Researcher: The binder covers a largely hydrophobic surface of helices and strands on large ribosomal subunit protein uL23 from Thermus thermophilus, along with nearby loops rich in proline and basic residues. It is an antibody Fv, numbered sequentially along each chain.

The target is: MKTAYDVILAPVLSEKAYAGFAEGKYTFWVHPKATKTEIKNAVETAFKVKVVKVNTLHVRGKKKRLGRYLGKRPDRKKAIVQVAPGQKIEALEGLI

The starting design is: VH: QVQLVQSGAEVKKPGSSVKVSCKASGYRFLIYRLHWVRQAPGQGLEWMGEIFLLLGGADYNQRFKGRVTITADESTSTAYMELSSLRSEDTAVYYCARLVEYYDGEDSIWGQGTLVTVSS VL: DIVMTQTPLSLSVTPGQPASISCRSSQSLDPNSFNNNLHWYLQKPGQSPQLLIYEVSNRASGVPDRFSGSGSGTDFTLKISRVEAEDVGVYYCMQYLQSPYTFGQGTKLEIK

Predicted complex (target, then binder):
Amino acid sequence: MKTAYDVILAPVLSEKAYAGFAEGKYTFWVHPKATKTEIKNAVETAFKVKVVKVNTLHVRGKKKRLGRYLGKRPDRKKAIVQVAPGQKIEALEGLI
Amino acid sequence: QVQLVQSGAEVKKPGSSVKVSCKASGYRFLIYRLHWVRQAPGQGLEWMGEIFLLLGGADYNQRFKGRVTITADESTSTAYMELSSLRSEDTAVYYCARLVEYYDGEDSIWGQGTLVTVSS
Amino acid sequence: DIVMTQTPLSLSVTPGQPASISCRSSQSLDPNSFNNNLHWYLQKPGQSPQLLIYEVSNRASGVPDRFSGSGSGTDFTLKISRVEAEDVGVYYCMQYLQSPYTFGQGTKLEIK
Repeated sequence: MKTAYDVILAPVLSEKAYAGFAEGKYTFWVHPKATKTEIKNAVETAFKVKVVKVNTLHVRGKKKRLGRYLGKRPDRKKAIVQVAPGQKIEALEGLI
Repeated sequence: QVQLVQSGAEVKKPGSSVKVSCKASGYRFLIYRLHWVRQAPGQGLEWMGEIFLLLGGADYNQRFKGRVTITADESTSTAYMELSSLRSEDTAVYYCARLVEYYDGEDSIWGQGTLVTVSS
Repeated sequence: DIVMTQTPLSLSVTPGQPASISCRSSQSLDPNSFNNNLHWYLQKPGQSPQLLIYEVSNRASGVPDRFSGSGSGTDFTLKISRVEAEDVGVYYCMQYLQSPYTFGQGTKLEIK
């Protein structure tokens, strides 16, 4: 994993994710191989904030049969990132 | 829905630069990776680079690194691709695009294309 | 760079007959069983390309169910169960695993 550009794929834009903004929590789709340390560094570098906690969640893809082959939709990884008190990621706040 | 509208065709001399614009409709411009892809006459598609405004960065195909600059202006929802030191082999149609559907079901879409002709 | 190789480069099909296009990558596109890195585009004559199939096998919005995609690892296939006149154009596979993202050479589909 090289840079924030490679680690952070997109923000998660659900109602639950938006509600977390008030608590300084921001949720991202991240590269499946990204570690918590890489995610912390990526968010701190990209948004100039201090990250105090990272939680990751594995989101399983559904299985799908394609003729004789067993296919599967991609697995995905979420990260919930807690920034330091008093800080916020302004770019994401402006989306709502 | 996102709509991508590009600037008009250009005729350029070798050694000059061209800057193609791509205006996106809607406020989701910030969160999408926007790609630039070109197609020389009668040829296939060639990825030039992308911009991801949320992270303030661009990524380039090394074939073009040093000649291509991709930027964006969030306030106008407009991306730009500038190609410098133009050569005749840069004659192509240049597309901006959202290449793939993103996680929340947003559609892939391509601009209409901008023909850049490089001739003496 | 990951090289994407399509076969055939040109295909002439009688209406109503099936068509099959192969795409091979120079390295595996699903190194951790994440099959989200191979996409297919169609460029109809005089138009911009459009997404046809994403993540190997998922049809994009508005794409008829006669189009299907399959494959894994380095070998991928696009199938059209019954070719129609509106299917003419050039088909491209694209890998989205790593930069620089790369397309196959294209497969031109024509009606006999």

How do they meet?

Modeller: All structures and outcomes here are computed, so experiments might show something different. Heavy F52, L54 and L55 cover a patch formed by target Y5, I8, L9, P11, F47 and L92, and heavy R33 hydrogen bonds to the backbone there. Heavy L30, I31 and Y103 extend the footprint, while the light chain meets target P32, K33 and P74.

Researcher: What does the first trial, heavy L55→F in CDR-H2, do?

Modeller: It underperforms the starting design in silico, so leucine stays. Leucine rests against target Y5, I8 and F47, whereas phenylalanine cannot be placed reliably. A rigid ring may fit this patch less well than a smaller, branched side chain.

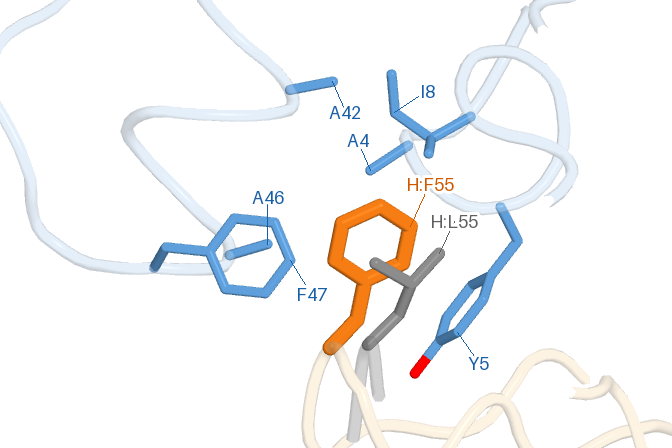
Heavy L55→F near target Y5, I8 and F47, with the old side chain gray, the new one orange and target residues blue. These views use one predicted model apiece and draw its polar contacts as dashes; the description keeps to bonds found in a majority of the models.

Researcher: And light N32→D in CDR-L1?

Modeller: Predicted affinity is about the same, and the mutation is set aside. Aspartate keeps asparagine's contact with target K33 and adds a salt bridge, but CDR-H2 loses contacts with target P11 and F47, which may offset it.

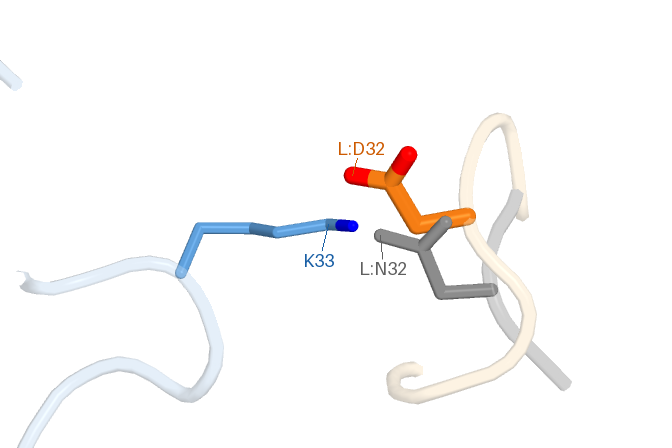
Light N32→D beside target K33.

Researcher: What about heavy R33→W in CDR-H1?

Modeller: It is predicted to bind far more weakly, so arginine remains. Arginine lies against target Y5 and hydrogen bonds to the backbone of target Y5 and I8; tryptophan's placement is uncertain. The bulky indole probably cannot reproduce arginine's reach and array of hydrogen bond donors.

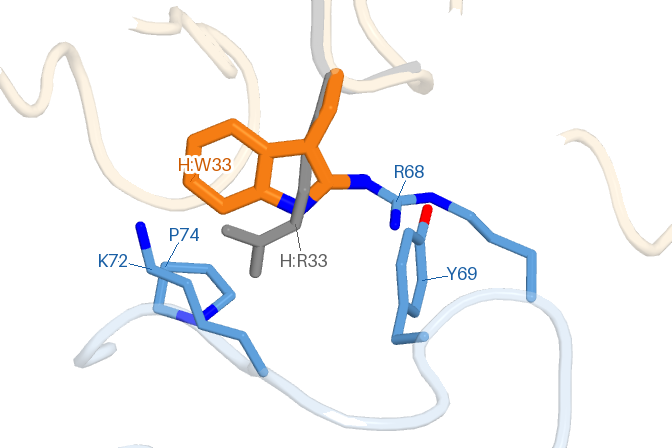
Heavy R33→W with target R68, Y69, K72 and P74, the old binder overlaid on the new pose.

Researcher: How does light N36→L in CDR-L1 fare?

Modeller: It comes out level in the prediction and is not kept. Asparagine has no consistent partner, while leucine reaches the nonpolar ring of target P32. Elsewhere, light D30 gains a salt bridge to target K33, but heavy L30 leaves target A91.

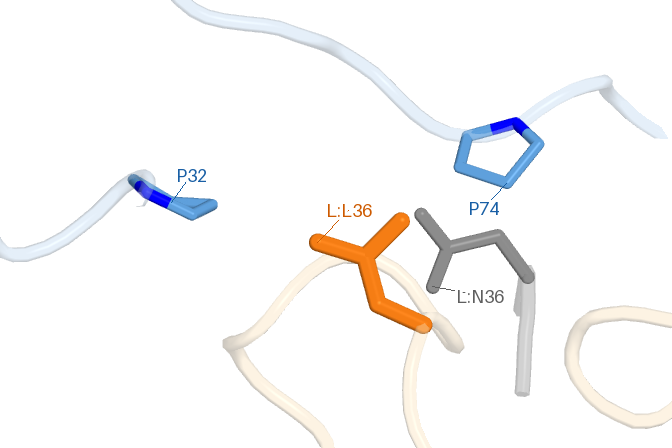
Light N36→L with target P32 and P74.

Researcher: What happens with heavy I51→M in CDR-H2?

Modeller: Modelled binding hardly changes, so isoleucine stays. It only grazes target Y5, and methionine makes no lasting contact. A backbone hydrogen bond to target Y5 shifts from heavy F52 to heavy A58, suggesting an even exchange.

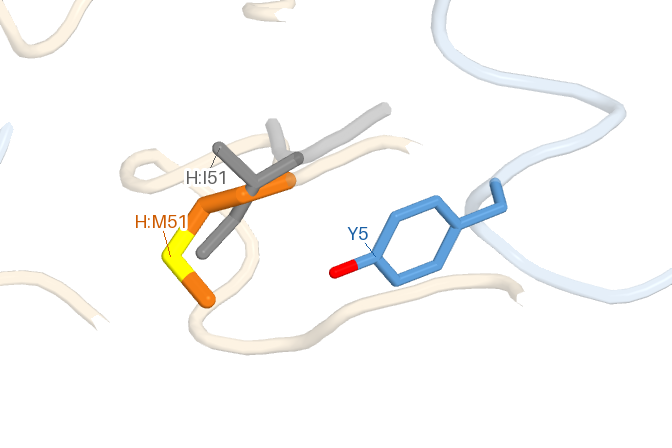
Heavy I51→M near target Y5.

Researcher: And light N35→L in CDR-L1?

Modeller: It comes out slightly ahead in the prediction and becomes the best design so far. Neither side chain touches the target consistently, and heavy F52 loses its backbone hydrogen bond to target Y5, so the contacts do not explain the gain.

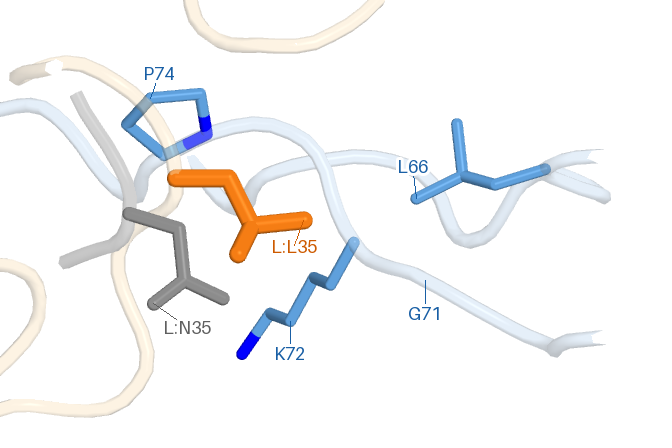
Light N35→L with target L66, G71, K72 and P74.

Researcher: What if that position changes again, with light L35→P?

Modeller: It roughly matches the best design so far in silico, and leucine is retained. Proline also lacks a regular target partner. Contacts shift around CDR-H2, but this light-chain position seems to tolerate a more constrained backbone.

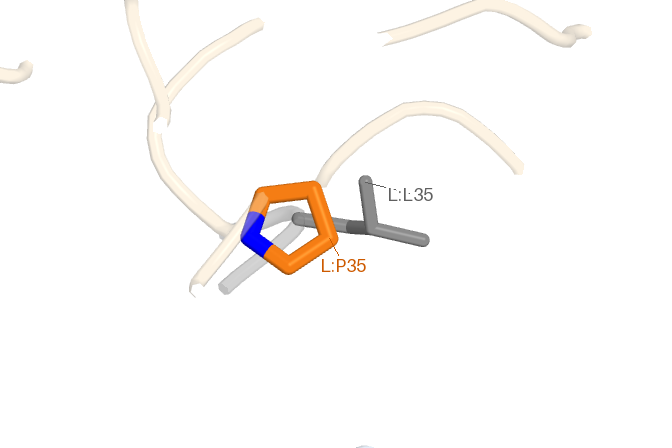
Light L35→P, with the old binder overlaid on the new pose and no target residue close enough to draw.

Researcher: What does light F34→Y do in the same loop?

Modeller: Predicted affinity is essentially unchanged, so phenylalanine stays. Its ring touches target P32, whereas tyrosine lies along target K72, P74 and D75 and hydrogen bonds to the lysine and aspartate. Those bonds may only repay the cost of taking polar groups out of water.

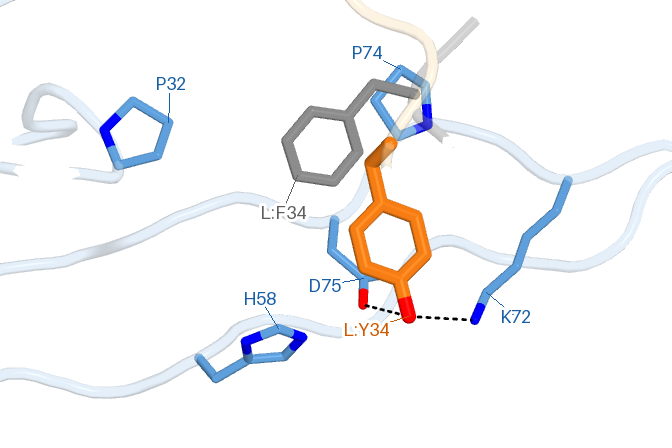
Light F34→Y among target P32, K72, P74 and D75.

Researcher: How about heavy I31→A in CDR-H1?

Modeller: It is predicted to bind more tightly, and is carried forward with light L35. Isoleucine touches target P11, L13 and L95; alanine keeps only P11, while heavy L54 picks up target L92. The smaller side chain may let neighbouring residues settle more comfortably against the hydrophobic surface.

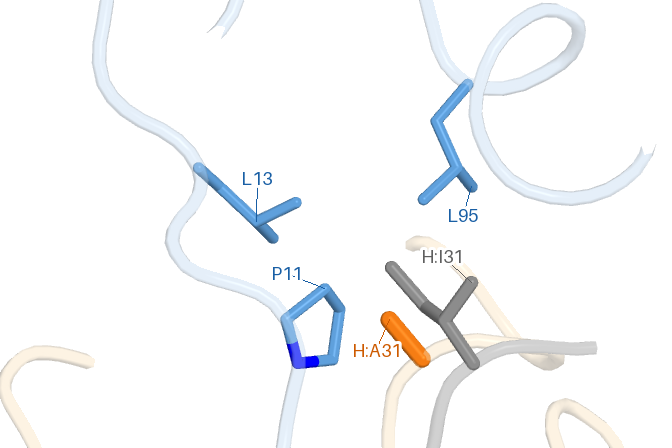
Heavy I31→A with target P11, L13 and L95.

Researcher: And heavy D107→I in CDR-H3?

Modeller: The prediction is a near tie, and aspartate remains. Neither residue engages the target steadily, which may be why removing the charge matters little. Light E55 gains a salt bridge to target R73 without an overall benefit.

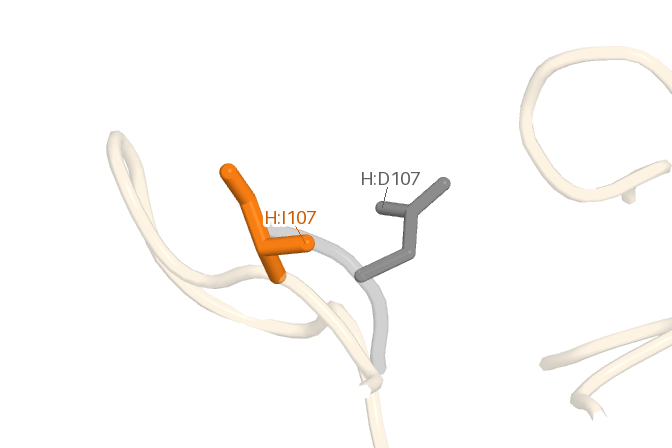
Heavy D107→I, with the old binder superimposed on the new pose and no target residue within drawing range.

Researcher: How does light N32→D behave in this background?

Modeller: It performs about the same in silico and is left out. A glancing contact with target K33 becomes a closer one with a salt bridge, but heavy D59 now sits near the like-charged target D6. Both trials of this mutation suggest that pairing with the lysine offers little net gain.

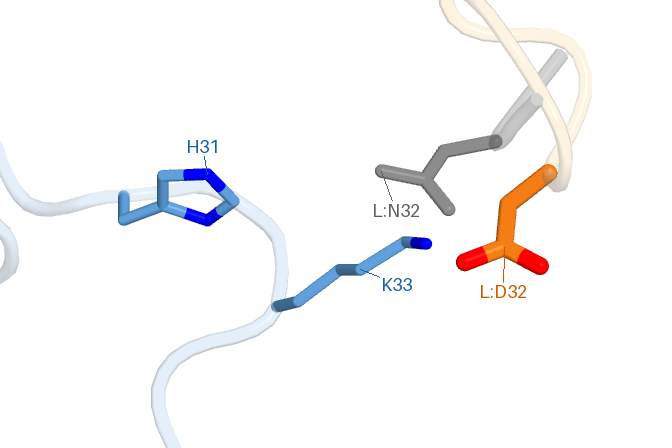
Light N32→D near target H31 and K33.

Researcher: What about light F34→I?

Modeller: Predicted binding is comparable, so it is not adopted. Isoleucine preserves phenylalanine's contact with target P32 and adds target P74 and D75. Taken with the tyrosine trial, this suggests that the site accepts several bulky side chains without much preference.

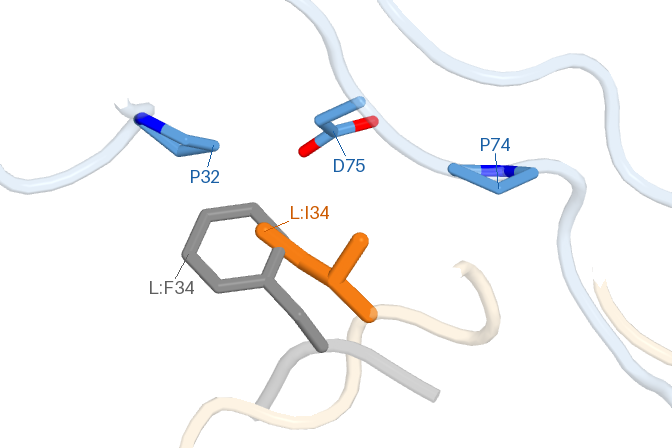
Light F34→I beside target P32, P74 and D75.

Researcher: What comes of heavy A58→T in CDR-H2?

Modeller: It is predicted to leave the complex about as stable, and alanine stays. Both residues merely brush target Y5. Heavy E50 gains a hydrogen bond to that tyrosine as heavy D59 loses contact with it, possibly balancing out.

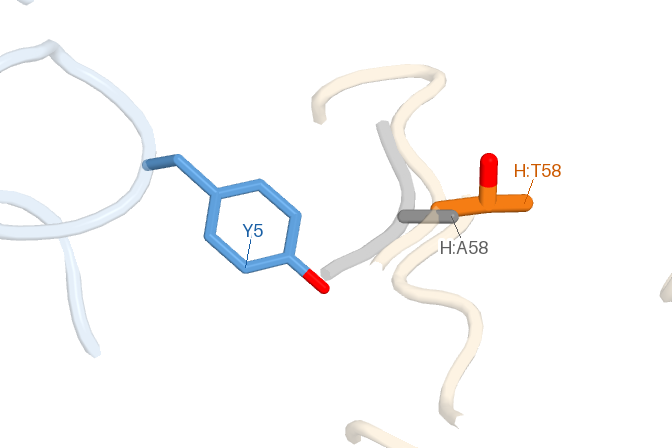
Heavy A58→T near target Y5.

Researcher: And heavy Y32→H in CDR-H1?

Modeller: It draws level in the prediction and is dropped. Tyrosine only skims target L13, and histidine has no persistent contact, so there seems little to lose. New contacts elsewhere, including heavy R28 with target Y18, bring no clear advantage.

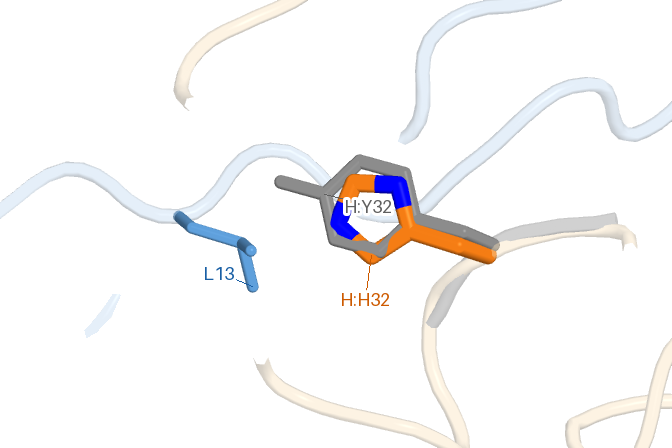
Heavy Y32→H near target L13.

Researcher: What does heavy R28→W do in that loop?

Modeller: Predicted affinity barely moves, so arginine is retained. Arginine touches target L95, while tryptophan spreads across target P11, L13, L92 and L95. The ring suits that nonpolar patch, but heavy L30 loses target L95, so some of the new packing may simply replace the old.

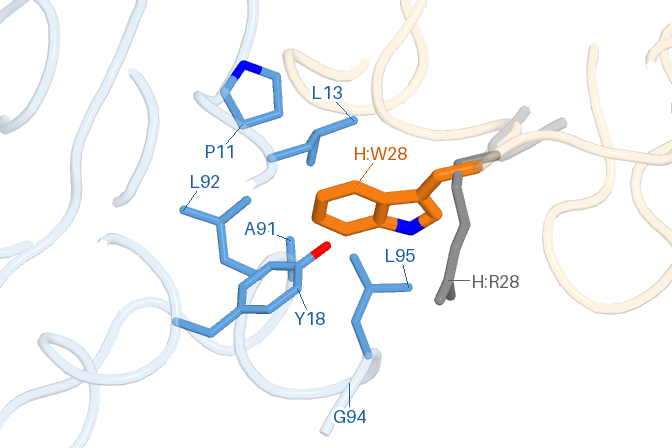
Heavy R28→W with target P11, L13, Y18, L92 and L95.

Researcher: How does heavy G57→A in CDR-H2 fare?

Modeller: It slightly outperforms the best design so far in silico and is kept. Glycine scarcely reaches target Y5, whereas alanine sits against it. The added methyl may fill a small gap or steady the loop. Heavy Y102 also gains contact with target P32 and R76, and light E55 forms a salt bridge with target R73.

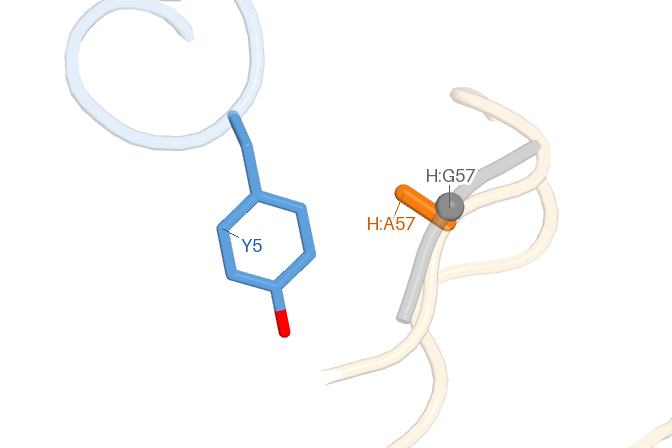
Heavy G57→A beside target Y5.

Researcher: Which design is best overall?

Modeller: The one combining light N35→L, heavy I31→A and heavy G57→A. It comes out far ahead of the start in the prediction, with moderate confidence in its modelled interface.

Its sequence is: VH: QVQLVQSGAEVKKPGSSVKVSCKASGYRFLAYRLHWVRQAPGQGLEWMGEIFLLLGAADYNQRFKGRVTITADESTSTAYMELSSLRSEDTAVYYCARLVEYYDGEDSIWGQGTLVTVSS VL: DIVMTQTPLSLSVTPGQPASISCRSSQSLDPNSFLNNLHWYLQKPGQSPQLLIYEVSNRASGVPDRFSGSGSGTDFTLKISRVEAEDVGVYYCMQYLQSPYTFGQGTKLEIK

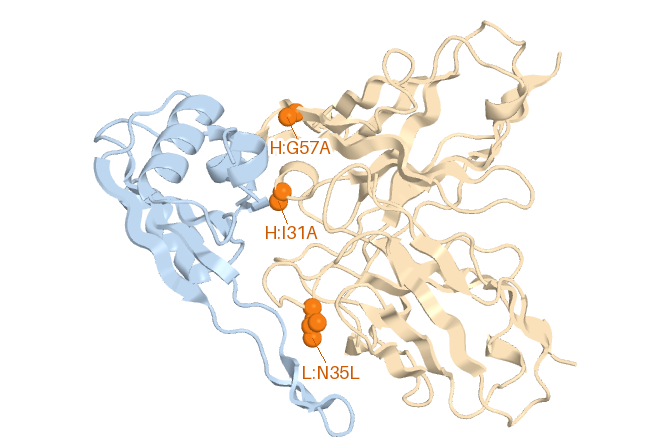
The whole final complex, with the target pale blue, the binder pale orange and side chains that differ from the start as orange spheres.

Researcher: What does this target want from a binder?

Modeller: The predictions favor a heavy chain fitted closely around target Y5 and the neighbouring hydrophobic patch. Heavy R33 supplies hydrogen bonds to the target backbone, heavy E50 bonds to target Y5, and aromatic heavy F52 joins aliphatic L54 and L55 in covering the nonpolar surface. Alanine is favored over isoleucine at heavy 31, by target P11, and slightly over glycine at heavy 57, by target Y5.

Around that core, the final model has heavy R28 and L30 on target L95, and the rings of heavy Y102 and Y103 spanning target L9, W29, P32 and R76. Acidic light E55 pairs with target R73 and R76. Of these positions, only heavy 28 is varied, so the other preferences rest on contacts alone. Leucine is slightly favored over asparagine at light 35, with proline doing about as well as leucine.

The predictions argue against tryptophan at heavy 33 and phenylalanine at heavy 55. They also give little reward for extra contacts at heavy 28 or light 32, 34 and 36, so fit at the core appears to matter more than adding interactions around it.